The target was a PadR family transcriptional regulator from Prauserella, or possibly one domain of that protein. The site was a helical surface of tyrosines, small residues and charged side chains, many of them basic, bordered by a loop and a stretch of strand.

Target sequence: MEISQLLKGVLDLAVLAVLSEEDGYGYDVLRRLRQAGLDEVGDASVYGTLRRLYKAGLLASYVVASEEGPHRKYYSVNEQGRARLAESAKTWQTFATTMNSLLGDAR

The starting design was a three-helix minibinder of 87 residues: EANYGGLSPENFRAVARIFKSLREETEELFRRYGASPALEERIMALVDGYMWEIEDAFEEQPARGFEIGARLYNEAIRKVLEILRAQ

In silico complex, binder last:
């Protein structure tokens, strides 16, 4: 089973976690996910996740002017997004603990 | 779920291909011109702006998404080359 299949259920959580550390634009989020070891995450998946989280009211956005091309769109995690991240992190911790226990028995 | 309200599955796949191509071509140009890490980050921030405009084109004007996207892609690559050649 490839890491990309595991990611389908948790990409929202990963993006919120990255942005909770520091605001970022789309490529910056992609870069930070890959630096954390999620090398197989696709470009459009990250941009689409940012748009979905923004439309769901979990992110705020702001524009930074650029003299070299289009304006840059930055995202920040708002209060609702931080609450979702906290809730999802607890759910993940419970799931991960359960899976680690089960997989340890398979040795 | 990767698909969002403004993009059909077909248009999402088109955007995914365009984004991958734009990033890979830009990264190949970094290798060809020997771009420093700082220059790469500056250029990728520029490319990010074009990626959002391409996605907006497919969402806001889906009948013209490919036409507008191709123009923005070519403009992005021209700007990337302009910056790299000035080094």
């Amino acid at each position: 089973m490839e890491i990309s299949q595991l990611l389908k259920g948790v990409l929202d959580l990963a993006v919120l976690a990255v942005l909770s550390e520091e605001d970022g634009y789309g490529y910056d989020v992609l870069r930070r996910l890959r630096q954390a070891g999620l090398d197989e995450v696709g470009d459009a998946s990250v941009y689409g996740t940012l748009r979905r989280l923004y439309k769901a009211g979990l992110l705020a956005s702001y524009v930074v002017a650029s003299e070299e091309g289009p304006h840059r769109k930055y995202y920040s995690v708002n209060e609702q997004g931080r609450a979702r991240l906290a809730e999802s992190a607890k759910t993940w911790q419970t799931f991960a603990t359960t899976m680690n226990s089960l997989l340890g028995d398979a040795r | 779920e990767a698909n969002y309200g403004g993009l059909s599955p077909e248009n999402f796949r088109a955007v995914a291909r365009i984004f991958k191509s734009l990033r890979e071509e830009t990264e190949e140009l970094f290798r060809r011109y020997g771009a420093s890490p700082a220059l790469e980050e500056r250029i990728m921030a520029l490319v990010d702006g074009y990626m959002w405009e391409i996605e907006d084109a497919f969402e806001e004007q889906p009948a013209r998404g490919f036409e507008i996207g191709a123009r923005l892609y070519n403009e992005a690559i021209r700007k990337v080359l302009e910056i790299l050649r000035a080094q």

All structures and binding outcomes here were computed, and none was measured. In the starting model, the binder's first helix lay against target Asp43, Ala44 and Tyr47. Its second helix ran from target Tyr25, Tyr27 and the loop bearing Glu68 and Pro70 across to Arg51 and Lys55, and its third reached target Glu68. Each mutant was made from, and compared with, the best design up to that point, called the reference.

With valine in place of Leu46, the bond with the target was predicted to be stronger than in the starting design. Both side chains rested against target Glu68 from the second helix, so the local contacts did not explain the gain. Farther along that helix, binder Glu55 and Glu59 began to pack against target Arg51, perhaps because the smaller residue let the helix settle differently. This mutant became the reference.

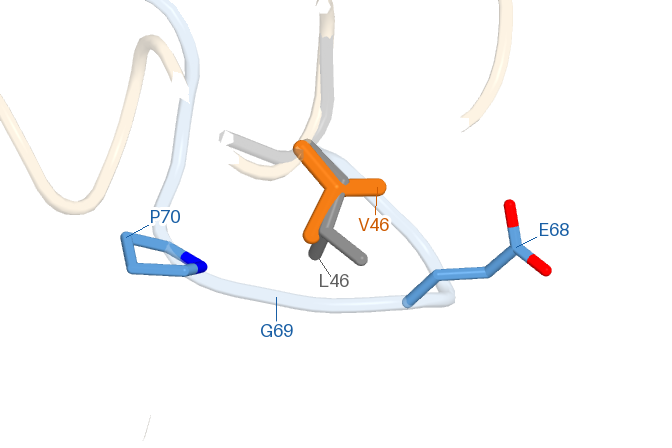
Valine in place of Leu46 near target Glu68, Gly69 and Pro70, with the old side chain gray, the new one orange and target residues blue. These views use one predicted model apiece and draw its polar contacts as dashes; the text counts only contacts that most of the models share.

For asparagine in place of Arg23 together with tyrosine in place of Lys79, affinity was estimated to be far lower than that of the reference. Arg23, on the first helix, had touched target Tyr27 and formed a salt bridge with Asp43, while Lys79, on the third, had lain against target Glu68. The mutant could not be placed on the target with confidence. Removing positive charges beside two acidic residues was a plausible cause, but neither substitution could be blamed alone, and both were dropped.

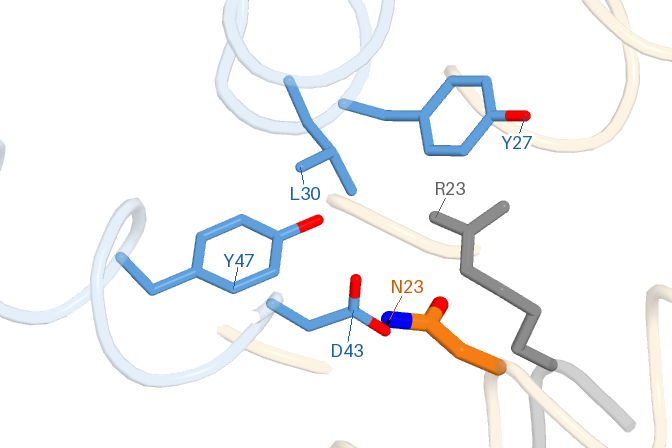
Asparagine in place of Arg23, with target Tyr27, Leu30, Asp43 and Tyr47.

Leucine in place of Phe12, serine in place of Ala45 and glutamate in place of Asp48 together made a looser binder in the prediction. On the second helix, Ser45 added a hydrogen bond to target Arg72, and Glu48 kept the hydrogen bonds to target Tyr47 and the backbone of Gly26 and Tyr27. On the first, however, Leu12 only grazed target Arg51, whereas phenylalanine had covered Ala44 and Ser45, and binder Phe19 lost its packing against target Asp43 and Ala44. That loss may have outweighed the polar gains. The reference stood.

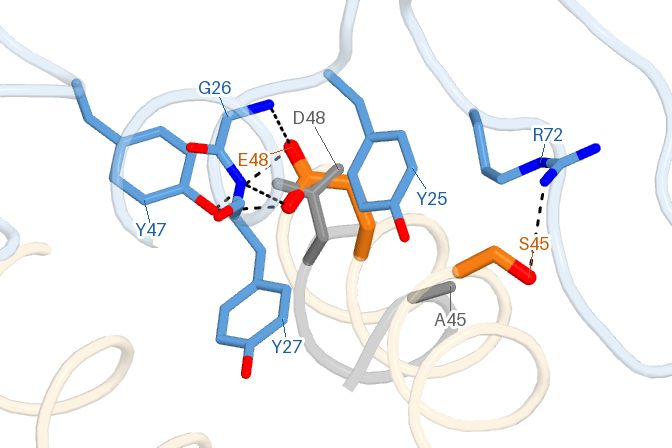
Glutamate in place of Asp48 and serine in place of Ala45, with target Tyr25, Gly26, Tyr27, Tyr47 and Arg72.

According to the model, asparagine in place of Trp52 with arginine in place of Lys79 likely enhanced binding. The tryptophan, on the second helix, had packed against target Tyr47, Leu50, Arg51 and Tyr75, whereas asparagine scarcely reached Tyr47 and Lys73. Binder Arg79 stayed against target Glu68 and hydrogen-bonded to its backbone. The large ring may have fitted poorly despite its contacts, although this pair did not separate the two effects. Both substitutions were carried forward.

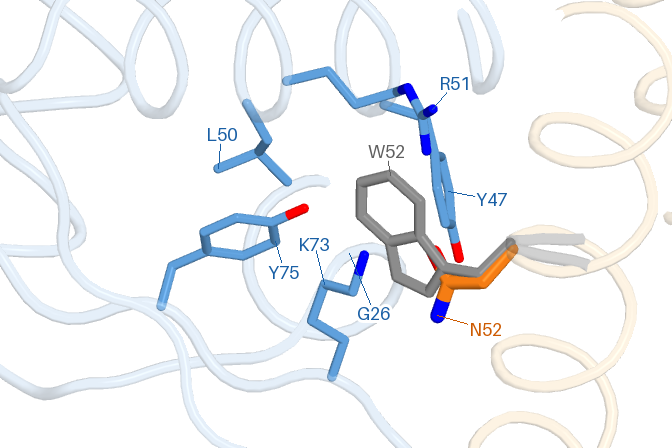
Asparagine in place of Trp52, with target Tyr47, Leu50, Arg51, Lys73 and Tyr75.

The computed comparison of leucine in place of Phe19 with the reference came out negative for binding. From the first helix, phenylalanine had spanned target Asp43, Ala44 and Tyr47. Leucine kept the first two contacts but lost the tyrosine, which suggested that the reach of an aromatic ring mattered here beyond simple hydrophobicity. Phe19 stayed.

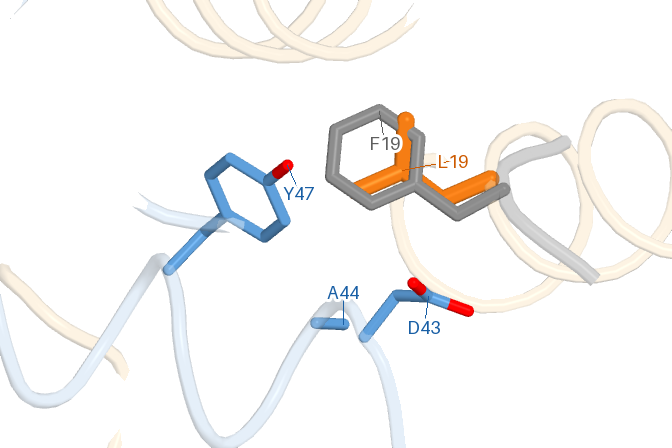
Leucine in place of Phe19, with target Asp43, Ala44 and Tyr47.

With lysine in place of Glu59, the binder was predicted to underperform the reference by a wide margin. This glutamate, late in the second helix, had formed salt bridges with target Arg51 and Lys55, and lysine found no lasting contact. Reversing the charge probably turned attraction to that basic patch into repulsion. The glutamate was retained.

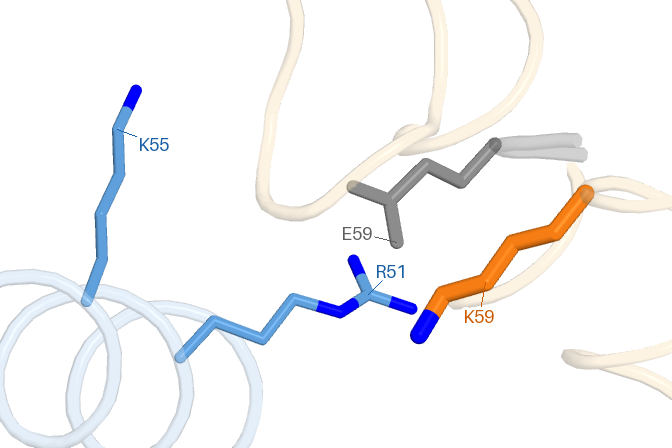
Lysine in place of Glu59, with target Arg51 and Lys55.

In the mutant with valines in place of Ala35 and Ala76 and lysine in place of Arg79, the modelled bond with the target was about as strong as in the reference. Binder positions 35, in a loop, and 76, in the third helix, made no consistent target contact before or after. Lys79 reproduced arginine's packing and backbone hydrogen bond at target Glu68, hinting that the earlier gain had owed more to Asn52 than to Arg79. None of the three was adopted.

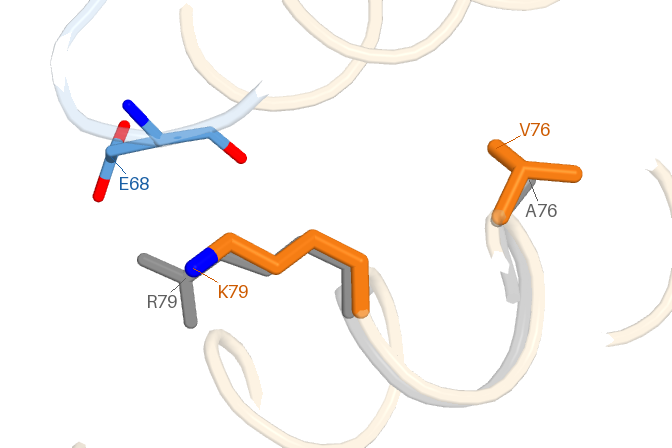
Lysine in place of Arg79 and valine in place of Ala76, with target Glu68.

For asparagine in place of Tyr50 with lysine in place of Glu55, estimated affinity fell far below that of the reference. On the second helix, Tyr50 had rested on target Pro70, and Glu55 had touched target Tyr47 and paired with Arg51. No reliable arrangement of the mutant complex emerged, so its contacts were unknown. A positive charge facing the arginine and the loss of a ring against the proline could each have contributed. The pair was discarded.

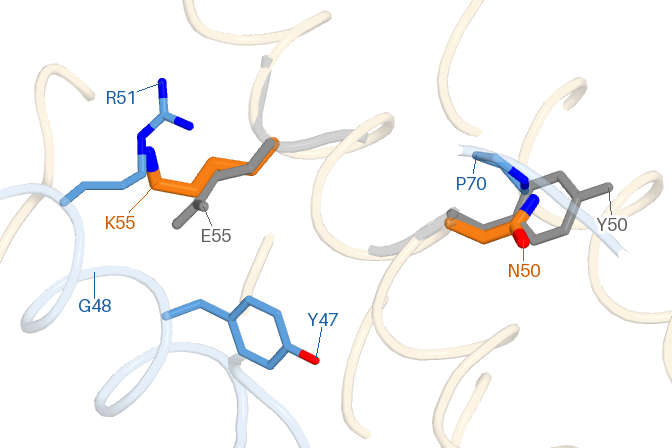
Lysine in place of Glu55 and asparagine in place of Tyr50, laid onto the reference pose, with target Tyr47, Gly48, Arg51 and Pro70.

Aspartate in place of Glu41, serine in place of Asp48 and phenylalanine in place of Met51, all on the second helix, were expected to make a tighter binder. Asp41 gave up a salt bridge with target Arg31. Ser48 stayed against target Tyr25 and Tyr27 without aspartate's hydrogen bonds, and Phe51 kept methionine's contact with target Tyr47 but not with Asp43. The binder also shifted, bringing its Leu7 onto target Arg51 and moving its Phe12 from target Ala44 to Tyr47 and Gly48. Better packing around that tyrosine may have repaid the lost polar bonds, though no single substitution could be credited. All three entered the reference.

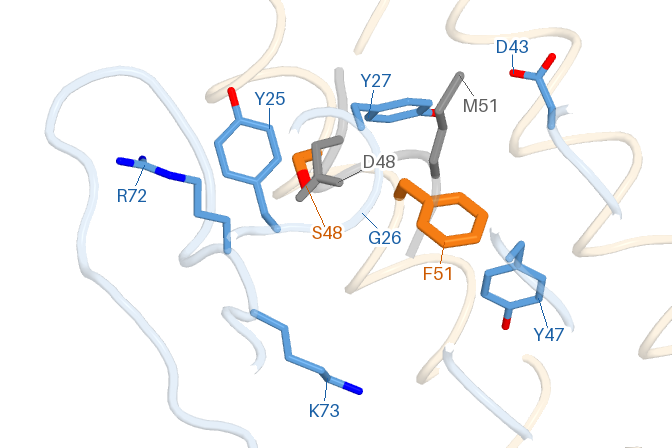
Serine in place of Asp48 and phenylalanine in place of Met51, with target Tyr25, Gly26, Tyr27, Asp43 and Tyr47.

By the model's account, threonine in place of Glu55 likely diminished binding. In the new pose, this glutamate had hydrogen-bonded to target Tyr47 and formed salt bridges with Arg51 and Lys73. The short, neutral threonine merely leaned on target Arg51, and the binder moved, undoing the recently gained contacts of its Leu7 and Phe12. The glutamate appeared to help hold that pose, and it was kept.

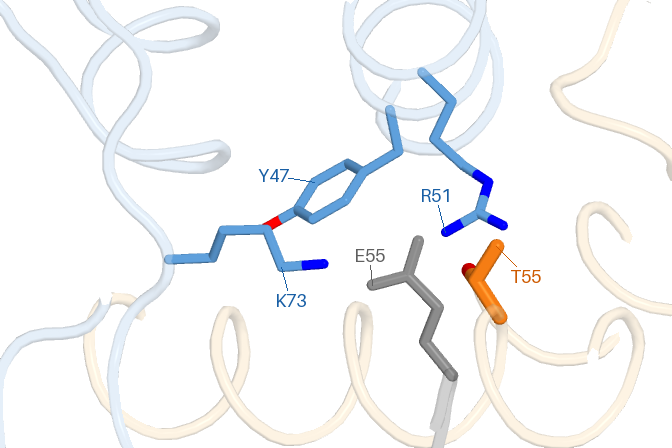
Threonine in place of Glu55, with target Tyr47, Arg51 and Lys73.

For arginine in place of Asp56, the computed outcome against the reference was essentially flat. This second-helix aspartate had lost its salt bridge with target Arg51 when the reference changed pose, and arginine likewise found no regular partner. A charge reversal seemed tolerable where the side chain was not engaged, even next door to binder Glu55. The reference was unchanged.

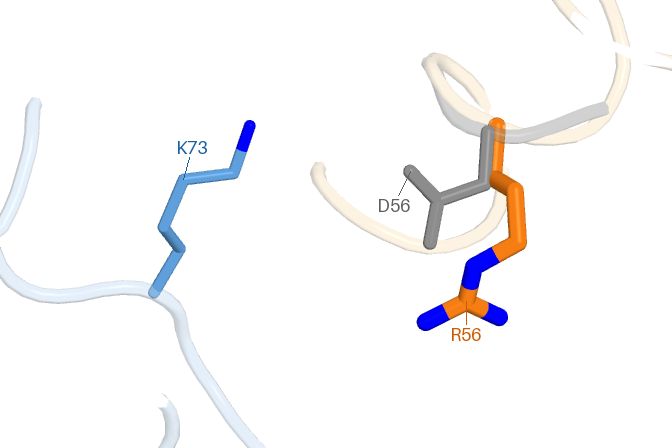
Arginine in place of Asp56, with target Lys73.

With valine in place of Phe12, alanine in place of Val15 and arginine in place of Leu22, the binder fell far short of the reference in the prediction. All three sat on the first helix. Phe12 had covered target Tyr47, Gly48 and Arg51, but valine only brushed Gly48. Ala15 lost the contact with target Tyr47, and Arg22 lost leucine's faint touch on target Tyr27. Binder Phe19 and Val47 also lost contacts around that residue. Thinning the hydrophobic face probably did the harm, though the shares were unresolved, and nothing was kept.

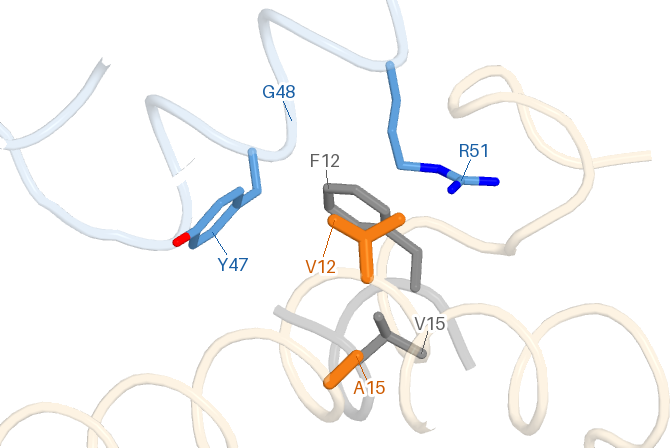
Valine in place of Phe12 and alanine in place of Val15, with target Tyr47, Gly48 and Arg51.

With methionine in place of Phe51 and tryptophan in place of Glu55, the predicted bond was about as strong as in the reference. Met51 touched target Asp43 and Tyr47, while Trp55 exchanged glutamate's salt bridges for packing across target Tyr47, Gly48 and Arg51. The pose shifted, returning binder Phe12 and Phe19 to target Ala44. The broad ring may have compensated for the missing charge, at least alongside methionine. The reference remained as before.

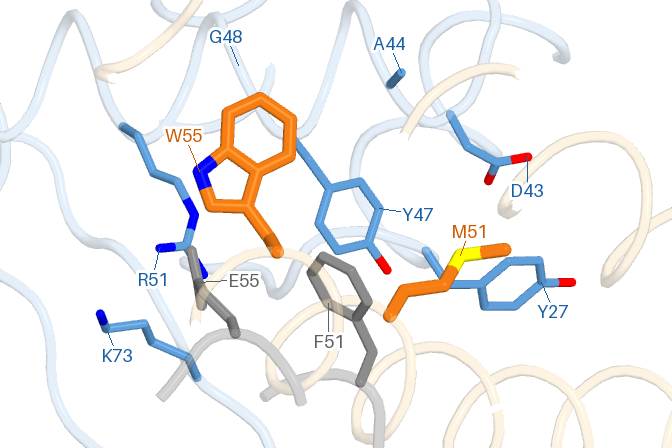
Tryptophan in place of Glu55 and methionine in place of Phe51, with target Asp43, Ala44, Tyr47, Gly48, Arg51 and Lys73.

For arginine in place of Glu55, affinity was estimated to be much lower than that of the reference. The bonds to target Tyr47, Arg51 and Lys73 disappeared, and the new positive charge sat close to Arg51. Binder Leu7 and Phe12 lost contacts as the pose changed. Since neutral threonine had cost less, repulsion probably added to the loss of the salt bridges. Glu55 again stayed.

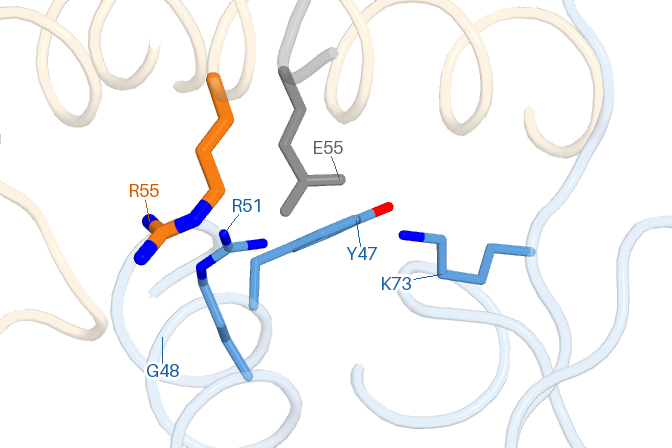
Arginine in place of Glu55, with target Tyr47, Gly48, Arg51 and Lys73.

Threonine in place of Asn52 likely made a looser binder, as modelled. In the reference, this asparagine had come to lie against target Lys73 and hydrogen-bond to its backbone. Threonine lost both interactions and only skimmed target Tyr47 and Arg51, and the binder shifted. A small polar residue was apparently not enough without the amide's reach and geometry, so Asn52 was retained.

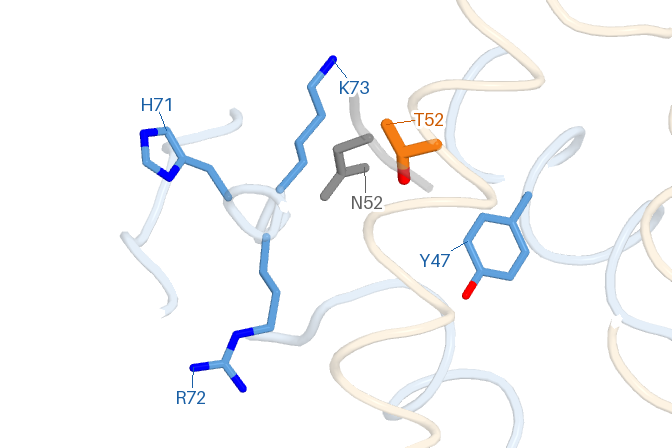
Threonine in place of Asn52, with target Tyr47, His71, Arg72 and Lys73.

The model indicated that leucine in place of Phe19 with valine in place of Leu22 likely weakened binding. Phe19 had by then been contacting target Gly26, Tyr27, Asp43 and Tyr47, of which leucine held only Tyr47. Val22 lost a marginal contact with target Tyr27, and packing by binder Val15, Ala45 and Val47 also suffered. The result agreed with the earlier leucine at position 19, although Val22 may have contributed. Neither was carried forward.

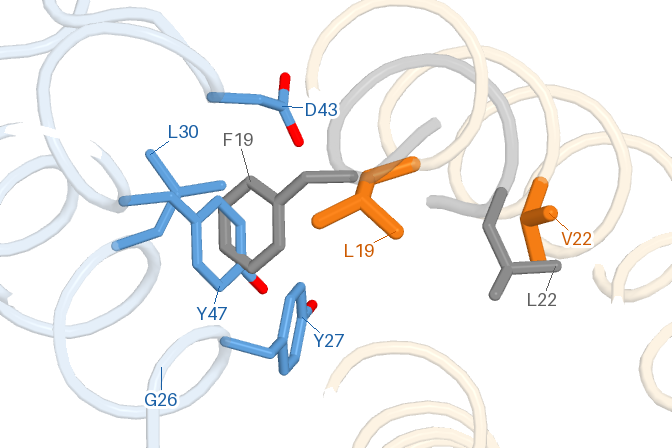
Leucine in place of Phe19 and valine in place of Leu22, with target Gly26, Tyr27, Leu30, Asp43 and Tyr47.

With arginines in place of Ala45 and Ala70 and lysine in place of Arg79, the binder roughly matched the reference in predicted binding. Arg45 preserved the packing against target Tyr25 and Arg72, despite bringing a like charge near the latter. On the third helix, position 70 remained out of steady contact, and Lys79 still lay against target Glu68, though without the backbone hydrogen bond. The set was tolerated but not adopted.

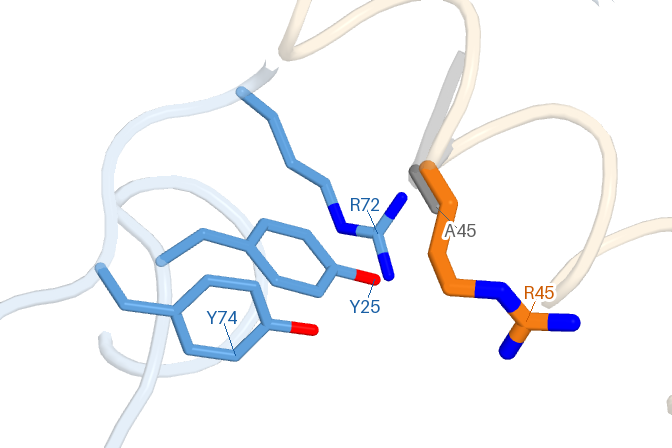
Arginine in place of Ala45, with target Tyr25, Arg72 and Tyr74.

The best design overall carried aspartate in place of Glu41, valine in place of Leu46, serine in place of Asp48, phenylalanine in place of Met51, asparagine in place of Trp52 and arginine in place of Lys79. It was predicted to bind far better than the starting design, and its interface was modelled with confidence.

Final sequence: EANYGGLSPENFRAVARIFKSLREETEELFRRYGASPALEDRIMAVVSGYFNEIEDAFEEQPARGFEIGARLYNEAIRRVLEILRAQ

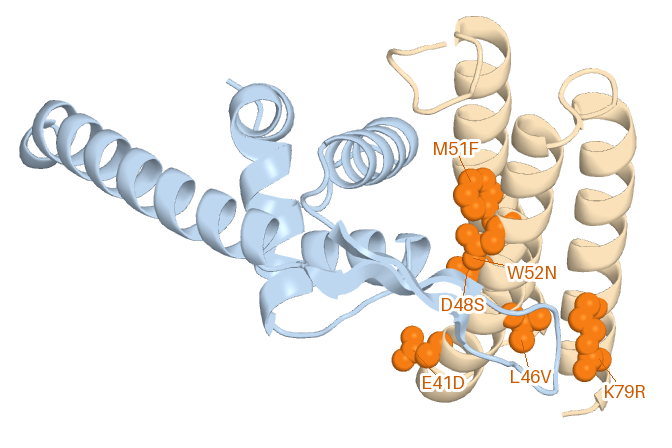
The whole final complex, with the target pale blue, the binder pale orange and the side chains that differ from the start as orange spheres.

Taken together, the predictions favored a hydrophobic cluster around target Tyr47, supplied by binder Phe12, Val15, Phe19 and Phe51, with the clearest case for an aromatic ring at position 19. Beside it they favored glutamates at binder positions 55 and 59, facing the target's basic patch around Arg51 and Lys73. Along the second helix they preferred valine at 46 and an asparagine at 52 that could reach the target backbone, while Asp41, Ser48 and Phe51 were supported only as a group. At the edges, the favored designs kept binder Arg23 against target Asp43 and a basic residue at 79, either lysine or arginine, against target Glu68.

The predictions most clearly disfavored positive charge at binder positions 55 and 59, and they also went against mutants that shrank the first helix's phenylalanines. Positions without steady contacts, such as 35, 56, 70 and 76, accepted the substitutions tried without evident benefit. Extra bulk or hydrogen bonds were no guarantee of better predicted binding, which depended more consistently on packing around target Tyr47 and complementing the positive charge next to it.